Mutating an antibody Fv against Coxiella burnetii RnfH

The target was protein RnfH from Coxiella burnetii: MISIIIAYATPEKQVEIPLTVEESCTLVVAVKRSGILQQFPEINLSQAIVGIHNKRTALDAGLRDGDRIEIYRPLTMDPKQARLLRAKRGKIRRMVRGEAG

The starting Fv, with its heavy chain (HC) and light chain (LC) each numbered sequentially, was: VH: QVQLVQSGAEVKKPGASVKVSCKASGYTFTSFDIEWVRQAPRQGLEWMGEIKPSKGNTRLNQKFKDRVTMTRDTSTSTVYMELSSLRSEDTAVYYCARSNSDGGIHYWGQGTLVTVSS VL: DIVMTQTPLSLSVTPGQPASISCRSSQSLVDNINSNKLYWYLHKPGQPPQLLIYEAIFLASGVPDRFSGSGSGTDFTLKISRVEAEDVGVYYCMQRLQGLATFGGGTKVEIK

Modelled complex:
């Protein structure tokens, strides 16, 4: 088992989620298990830019003990789309918080 | 770099057995499952089963469960697939391959041609 | 038993044109963490199979971004935005919902 952190930040909220996973776990699997995608529905993981130790990393990459996975905000979203998505996230965040605690 | 190197081509008679080896390198052998997939001439890909190298336990396609044995040797990082009671329809290229935790089969051996002819 | 059905059986495509391949499963492929356990492979003549897309939508490392996957549940699509000569081969979908794997019947893609 290895210990890792999944991190994501918006202007409104910063989240770091500690997670213990099997040694064979890949980045994409760890992110999905963390629950972070439910908290931040604006993340389209298949198109997201992610990194470990400030280095852009493939989603199917392996992990090491102590890795901090950083998910970067979508770079292609225009201001109008970003504003609209924040409004939708507010509704989804309320539902997810009620389910996940 | 992940590498899977398979044993060479084999020619067998009906009723015999064949044992194909697959030597893994470039990663922690016991951490990832090994799949066996075959393709007969003019046919599609067919999943035969998988082995978990840490304990040696397997999950097998029901089609093959009575004729296939999958084993491993952790000291040599090698997996084996043995198919018994061979028939002409078992003529195929046999691949070993490593899956990742996402369930995808990301790394493939070069293939081993097994020809069954009388 | 999960049945995987691919359509079409074959495609003949002019280079530079798009291609689309369908895969349908007899039951939902969504697992307990909302991942679609659906995978796309290309089998080129004389080479081992190559993973293109994992969990329906994720591009495998080293695969050109002209390949994309979409769909959820029972209906899945592989798209090639601009077919190149090197894309010739047989494309397979595969399900892996509960540890056992099942390949679709394959879709042969040819140039012309």
């Amino acid at each position: 088992m290895i210990s890792i952190i999944i991190a994501y930040a918006t202007p409104e909220k910063q989240v770091e989620i500690p997670l213990t996973v099997e040694e064979s776990c890949t980045l994409v699997v760890a992110v999905k298990r963390s629950g972070i995608l439910q908290q931040f529905p604006e993340i389209n993981l298949s198109q997201a830019i992610v990194g470990i130790h400030n280095k852009r990393t493939a989603l199917d990459a392996g992990l090491r003990d102590g890795d901090r996975i950083e998910i970067y905000r979508p770079l292609t979203m225009d201001p109008k789309q970003a504003r609209l998505l924040r409004a939708k996230r507010g509704k989804i965040r309320r539902m997810v918080r009620g389910e996940a605690g | 770099q992940v590498q899977l190197v398979q044993s060479g081509a084999e020619v067998k008679k009906p009723g015999a057995s064949v044992k194909v080896s697959c030597k893994a390198s470039g990663y922690t052998f016991t951490s990832f499952d090994i799949e066996w997939v075959r393709q007969a001439p003019r046919q599609g890909l067919e999943w035969m089963g998988e082995i978990k190298p840490s304990k040696g336990n397997t999950r097998l396609n029901q089609k093959f469960k009575d004729r296939v044995t999958m084993t491993r040797d952790t000291s040599t990082s090698t997996v084996y697939m043995e198919l018994s009671s061979l028939r002409s329809e078992d003529t195929a290229v046999y691949y070993c391959a490593r899956s990742n935790s996402d369930g995808g089969i990301h790394y493939w051996g070069q293939g081993t041609l097994v020809t069954v002819s009388s | 038993d999960i049945v995987m059905t691919q359509t079409p059986l074959s495609l003949s495509v002019t280079p530079g044109q798009p291609a689309s391949i369908s895969c349908r499963s007899s039951q939902s492929l969504v697992d307990n963490i909302n991942s679609n356990k659906l995978y796309w492979y290309l089998h080129k003549p004389g080479q081992p199979p190559q993973l293109l897309i994992y969990e329906a939508i994720f591009l495998a490392s080293g695969v050109p971004d002209r390949f994309s996957g979409s769909g959820s549940g029972t209906d899945f699509t592989l798209k090639i935005s601009r077919v190149e000569a090197e894309d010739v081969g047989v494309y397979y979908c595969m399900q892996r919902l509960q540890g056992l794997a099942t390949f679709g019947g394959g879709t042969k893609v040819e140039i012309k």

All structures and outcomes here were computed from predicted complexes and their interfaces, not measured.

The first mutant, HC S101→Y, was predicted to weaken binding greatly. In the parent, this CDR-H3 serine made a hydrogen bond to the backbone of target T26. With tyrosine, the complex could not be modelled reliably. A small hydroxyl can approach a backbone closely, and the much longer aromatic side chain probably did not fit.

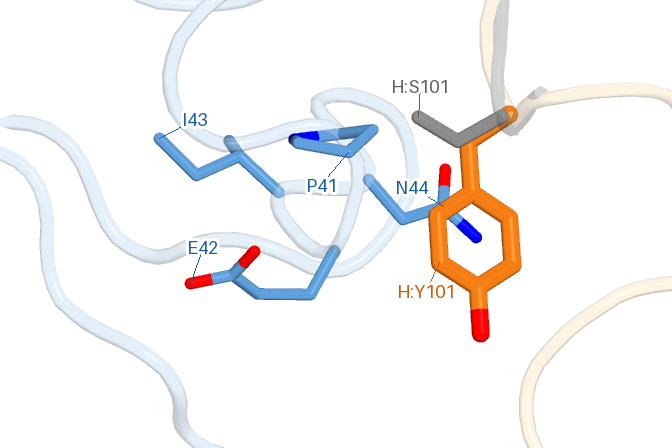
HC S101→Y with the parent laid onto the new pose, showing the old side chain in gray, the new one in orange, and target P41, E42, I43 and N44 in blue. Throughout, dashed lines are the polar contacts of just the one model drawn; the text counts only contacts that most of the models share.

With LC S61→D in place, the modelled binder fell far short of the parent. The CDR-L2 serine had hydrogen-bonded to target D60 through both backbone and side chain, whereas the mutant had no dependable binding mode. Repulsion between neighboring carboxylates was a likely cause.

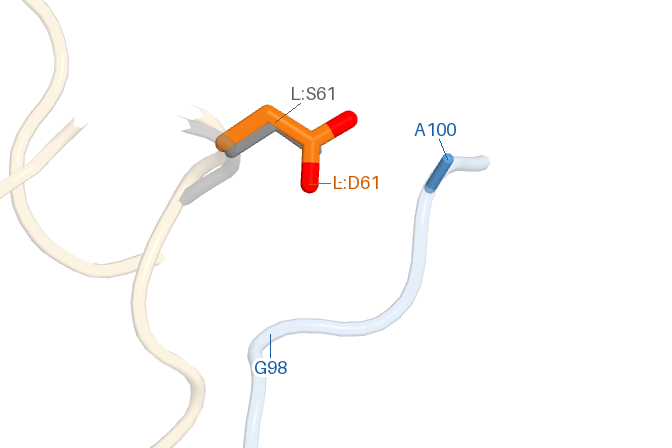
LC S61→D with the parent laid onto the new pose, showing target G98 and A100.

Set against the parent, LC I33→L + LC F58→L was expected to bind about the same. Either residue at LC 33, in CDR-L1, only grazed target R33. In CDR-L2, the phenylalanine had lain against target V28, K32, L45, S46 and L59, while the smaller leucine kept only L45 and S46. LC Y54 also lost its packing with target V28, and LC D65 gained a salt bridge to target R89. The ring's broad coverage seemed dispensable, but the pair was not kept.

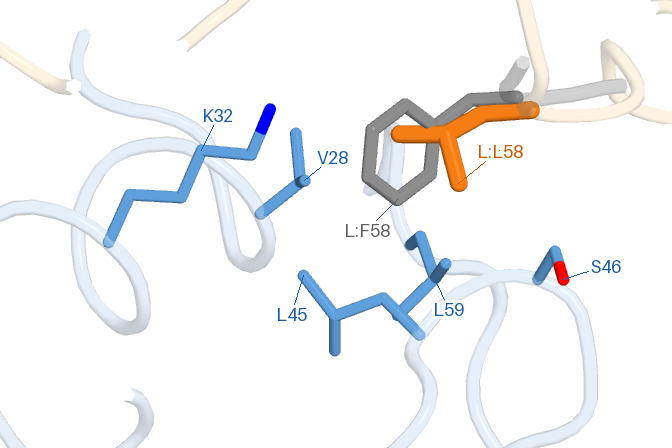
LC F58→L with target V28, K32, L45, S46 and L59.

HC S31→R + LC A60→F came out weaker than the parent in the prediction. In CDR-H1, arginine traded a backbone hydrogen bond to target S24 for packing and a salt bridge with target E23. In CDR-L2, phenylalanine pressed against target D60, which alanine had hardly reached. LC I33 and S35 gained packing around target K32, while HC H106 lost its packing on target D60. The ring may have crowded that aspartate, but neither mutation could be blamed separately.

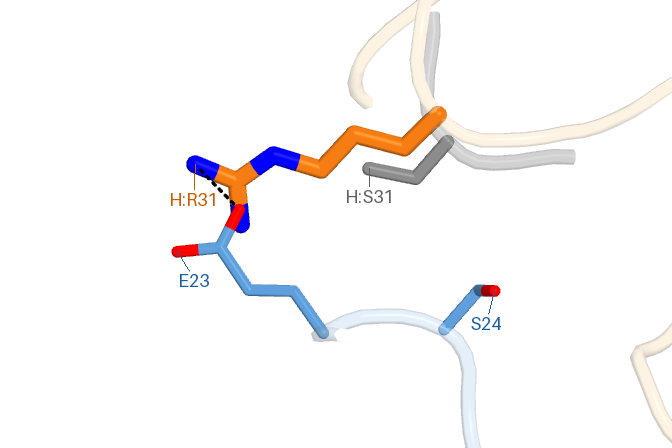
HC S31→R with target E23 and S24.

HC D102→N was computed to be strongly unfavorable for binding. This CDR-H3 aspartate only brushed target T26 and V29, yet the mutant could not be placed on the target with confidence. Asparagine is nearly the same size, so the lost charge may have mattered, although such faint contacts did not explain the size of the drop.

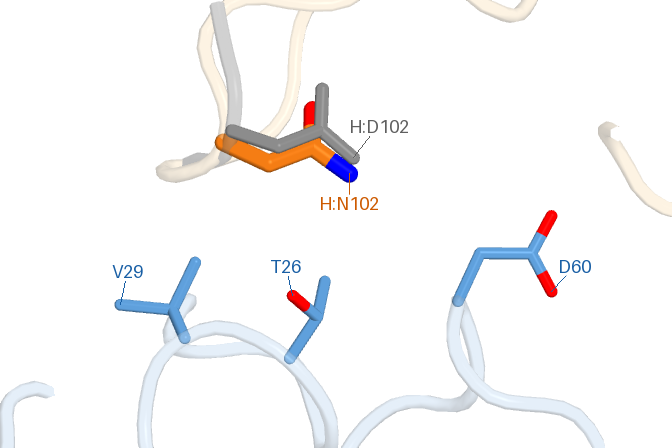
HC D102→N with target T26, V29 and D60.

The predicted grip of the HC S31→N mutant was looser than the parent's. Asparagine kept the backbone hydrogen bond to target S24 and added a hydrogen bond to target E23, so the contacts offered no clear reason. In general, a new polar bond need not repay the cost of stripping water from its partners.

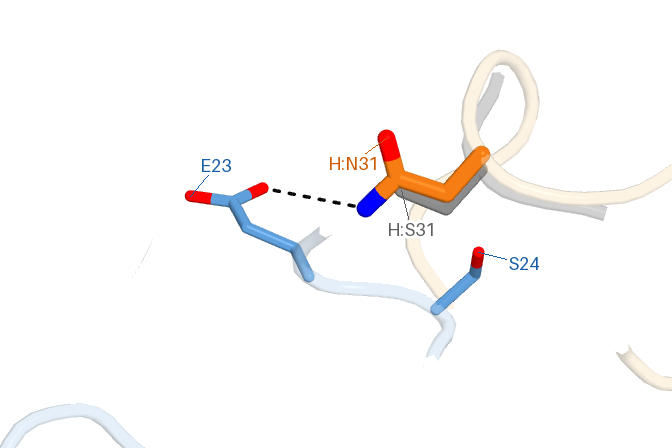
HC S31→N with target E23 and S24.

HC G104→M was predicted to strengthen binding greatly, and this mutant became the parent. The CDR-H3 glycine had no consistent target contact, and methionine only skimmed target T26 and D60. Around it, however, the interface shifted. HC N100 gained a hydrogen bond to the backbone of target S24, and HC S31 left S24 to bond and pack with target E23. HC S101 lost its bond to target T26, and HC H106 its packing on target D60. Replacing a flexible glycine may have settled the loop into a more suitable shape.

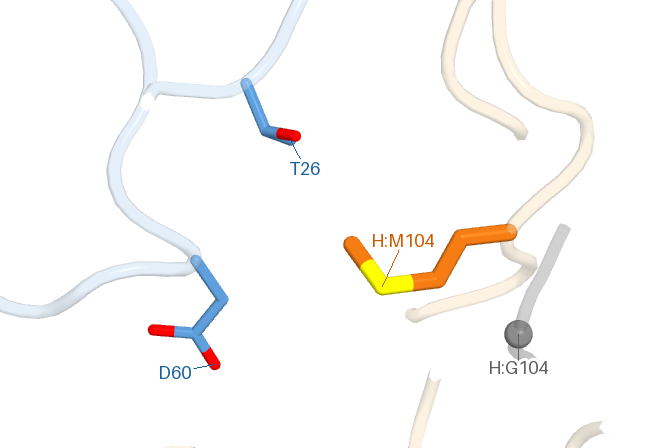
HC G104→M with target T26 and D60.

With LC S35→T in place, the modelled binder roughly matched the parent, and the mutation was not kept. Threonine preserved the hydrogen bond from this CDR-L1 position to target K32, presumably because it also carries a hydroxyl. HC N100 lost its bond to the backbone of target S24 without evident cost.

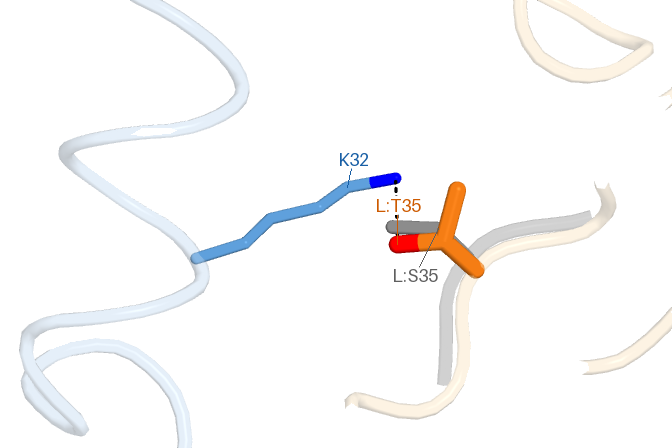
LC S35→T with the parent laid onto the new pose, showing target K32.

Compared with the parent, LC K37→R was expected to bind slightly tighter, and it was carried forward. Neither lysine nor arginine at this CDR-L1 position touched the target consistently. The positive charge was conserved, and the contacts left the small gain unexplained.

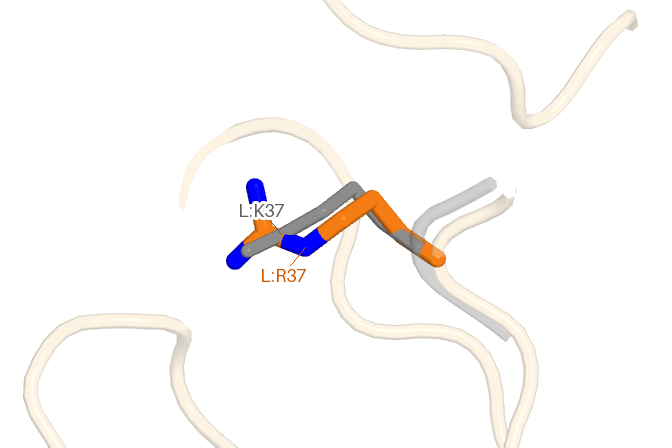
LC K37→R, with no target residue close enough to draw.

HC S54→D and the parent were about equivalent in the prediction, so the parent stayed. This CDR-H2 position made no lasting target contact before or after, which probably explained why it tolerated a new charge. Elsewhere, LC I33 gained packing on target R33, and HC T28 lost a hydrogen bond to target E23.

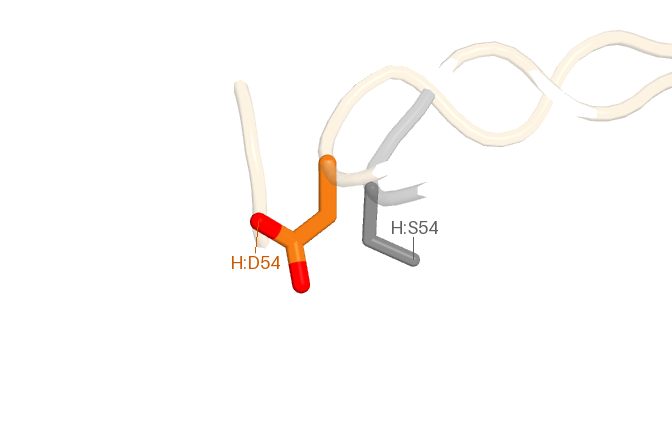
HC S54→D, with no target residue near enough to show.

LC I33→L + LC F58→L, now made in the updated parent, was computed to be roughly neutral for binding and was again left behind. LC 33 stayed at the fringe of target K32 and R33. Leucine at LC 58 held target S46 and L59 but gave up the ring's contacts with V28, K32 and L45, and LC Y54 again lost target V28. A smaller nonpolar side chain apparently sufficed on this largely hydrophobic patch.

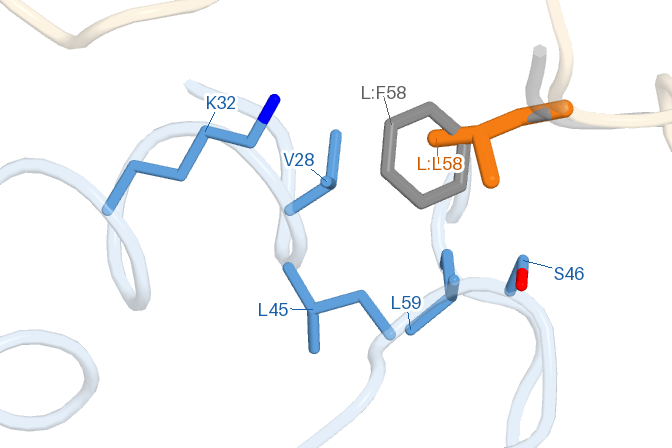
LC F58→L beside target V28, K32, L45, S46 and L59.

The LC S35→D mutant had a looser predicted hold on the target than the parent. Aspartate replaced the serine's hydrogen bond to target K32 with packing and a salt bridge, while HC M104 gained packing on target D60 and LC I57 on target S46. However, hydrogen bonds from LC S61 to target D60 and from HC N100 to target S24 disappeared, as did the packing of LC Y54 on target L59. The salt bridge may not have repaid these losses and the cost of desolvating a carboxylate.

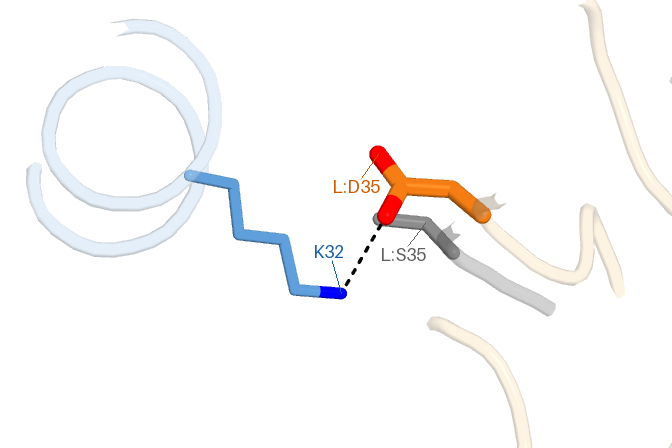
LC S35→D with target K32.

HC H106→R + LC F58→L was predicted to strengthen binding, and both mutations entered the parent. In CDR-H3, histidine had scarcely reached target D60, whereas the longer, positively charged arginine formed a salt bridge with it. Leucine again narrowed the LC 58 contacts to target S46 and L59. LC I33 gained packing on target K32 and R33, and LC E55 on target V28. Since the earlier pairs containing LC F58→L were neutral, the salt bridge was a plausible explanation, but the arginine was never tested alone and the gain belonged to the pair.

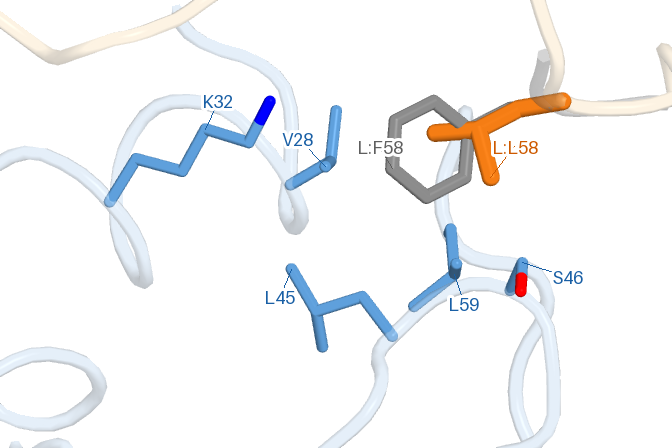
LC F58→L shown with target V28, K32, L45, S46 and L59.

With LC N34→W in place, the modelled binder underperformed the parent. The CDR-L1 asparagine had lightly touched target K32, and tryptophan rested against both K32 and target L37. LC D65 gained a salt bridge to target R89, while LC E55 lost its packing on target V28. The bulky ring may have displaced the light chain a little, though the contacts did not settle the cause.

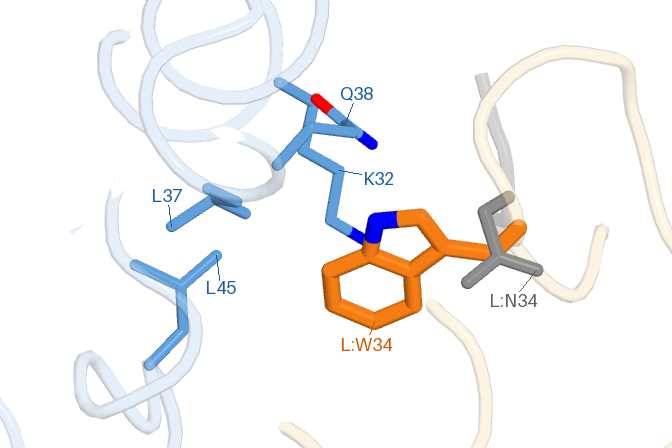
LC N34→W with target K32, L37, Q38 and L45.

Next to the parent, HC K55→N was expected to bind about equally well, and it was not adopted. Neither residue at this CDR-H2 position engaged the target steadily, so the lysine's charge probably contributed little. Packing of LC I33 on target K32 and of LC Y54 on target V28 was lost without a clear penalty.

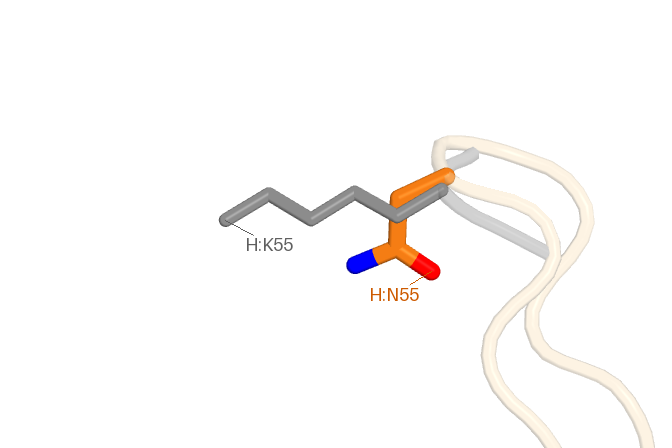
HC K55→N, with no target residue close enough to appear.

HC S31→R + LC L58→F was about equivalent to the parent in the prediction and was not kept. Serine had bonded and packed with target E23. Arginine packed and formed salt bridges with target E23 and E99, hydrogen-bonded to the backbones of target E23 and L63, and reached target S24 through its own backbone. HC Y27 and T28 also engaged target E99, and phenylalanine recovered target V28, K32 and L45. Meanwhile, HC N100 and S101 lost hydrogen bonds to the backbone of target S24, and HC N100 came off target T26. The losses in CDR-H3 may have cancelled the gains elsewhere.

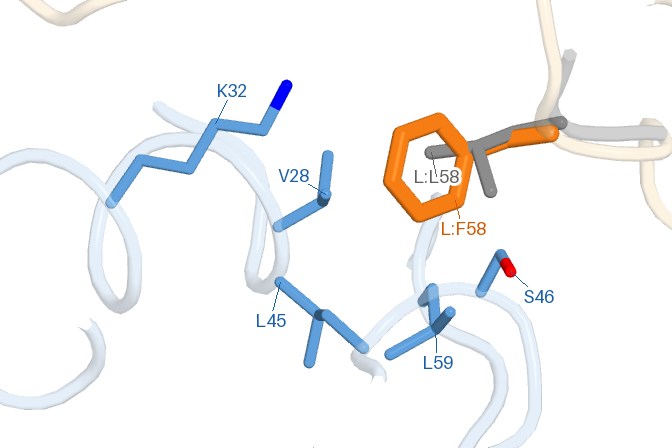
LC L58→F with target V28, K32, L45, S46 and L59.

The best design therefore carried HC G104→M + HC H106→R + LC K37→R + LC F58→L. It was predicted to bind far better than the starting Fv, with a confidently modelled interface. Its sequence was: VH: QVQLVQSGAEVKKPGASVKVSCKASGYTFTSFDIEWVRQAPRQGLEWMGEIKPSKGNTRLNQKFKDRVTMTRDTSTSTVYMELSSLRSEDTAVYYCARSNSDGMIRYWGQGTLVTVSS VL: DIVMTQTPLSLSVTPGQPASISCRSSQSLVDNINSNRLYWYLHKPGQPPQLLIYEAILLASGVPDRFSGSGSGTDFTLKISRVEAEDVGVYYCMQRLQGLATFGGGTKVEIK

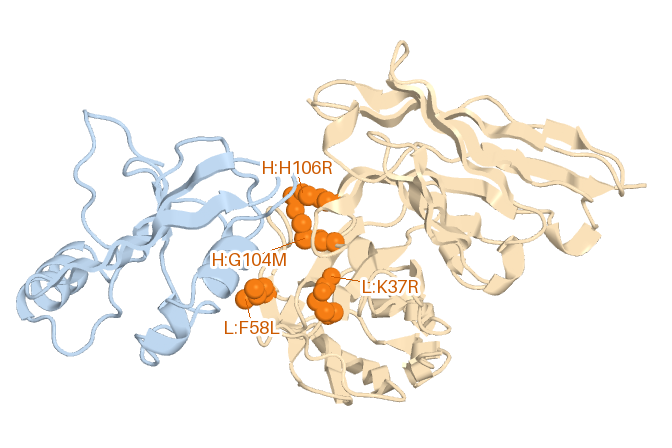
The whole final complex, with the target in pale blue, the binder in pale orange, and the side chains that differ from the start as orange spheres.

Overall, the predictions favored a binder whose CDR-H3 followed the target loop from E22 to T26, with compact polar residues at HC N100 and S101, aspartate at HC 102 against target V29, and methionine rather than glycine at HC 104. Beside them, HC S31 met target E23 and HC F32 covered target S24. Target D60 was best served by arginine at HC 106, introduced together with LC L58, and by hydrogen bonds from LC Y54 and S61. Target K32 paired with the acidic LC E55 and a small hydroxyl side chain at LC 35. The patch around target L59 accepted leucine or phenylalanine at LC 58, and arginine was slightly preferred to lysine at LC 37.

The predictions disfavored large aromatics at HC 101 and LC 34, aspartate at LC 61 or LC 35, and asparagine at HC 102 or HC 31, while the CDR-H2 mutations made little difference. They favored preserving the fit around target S24, K32 and D60 over simply adding contacts.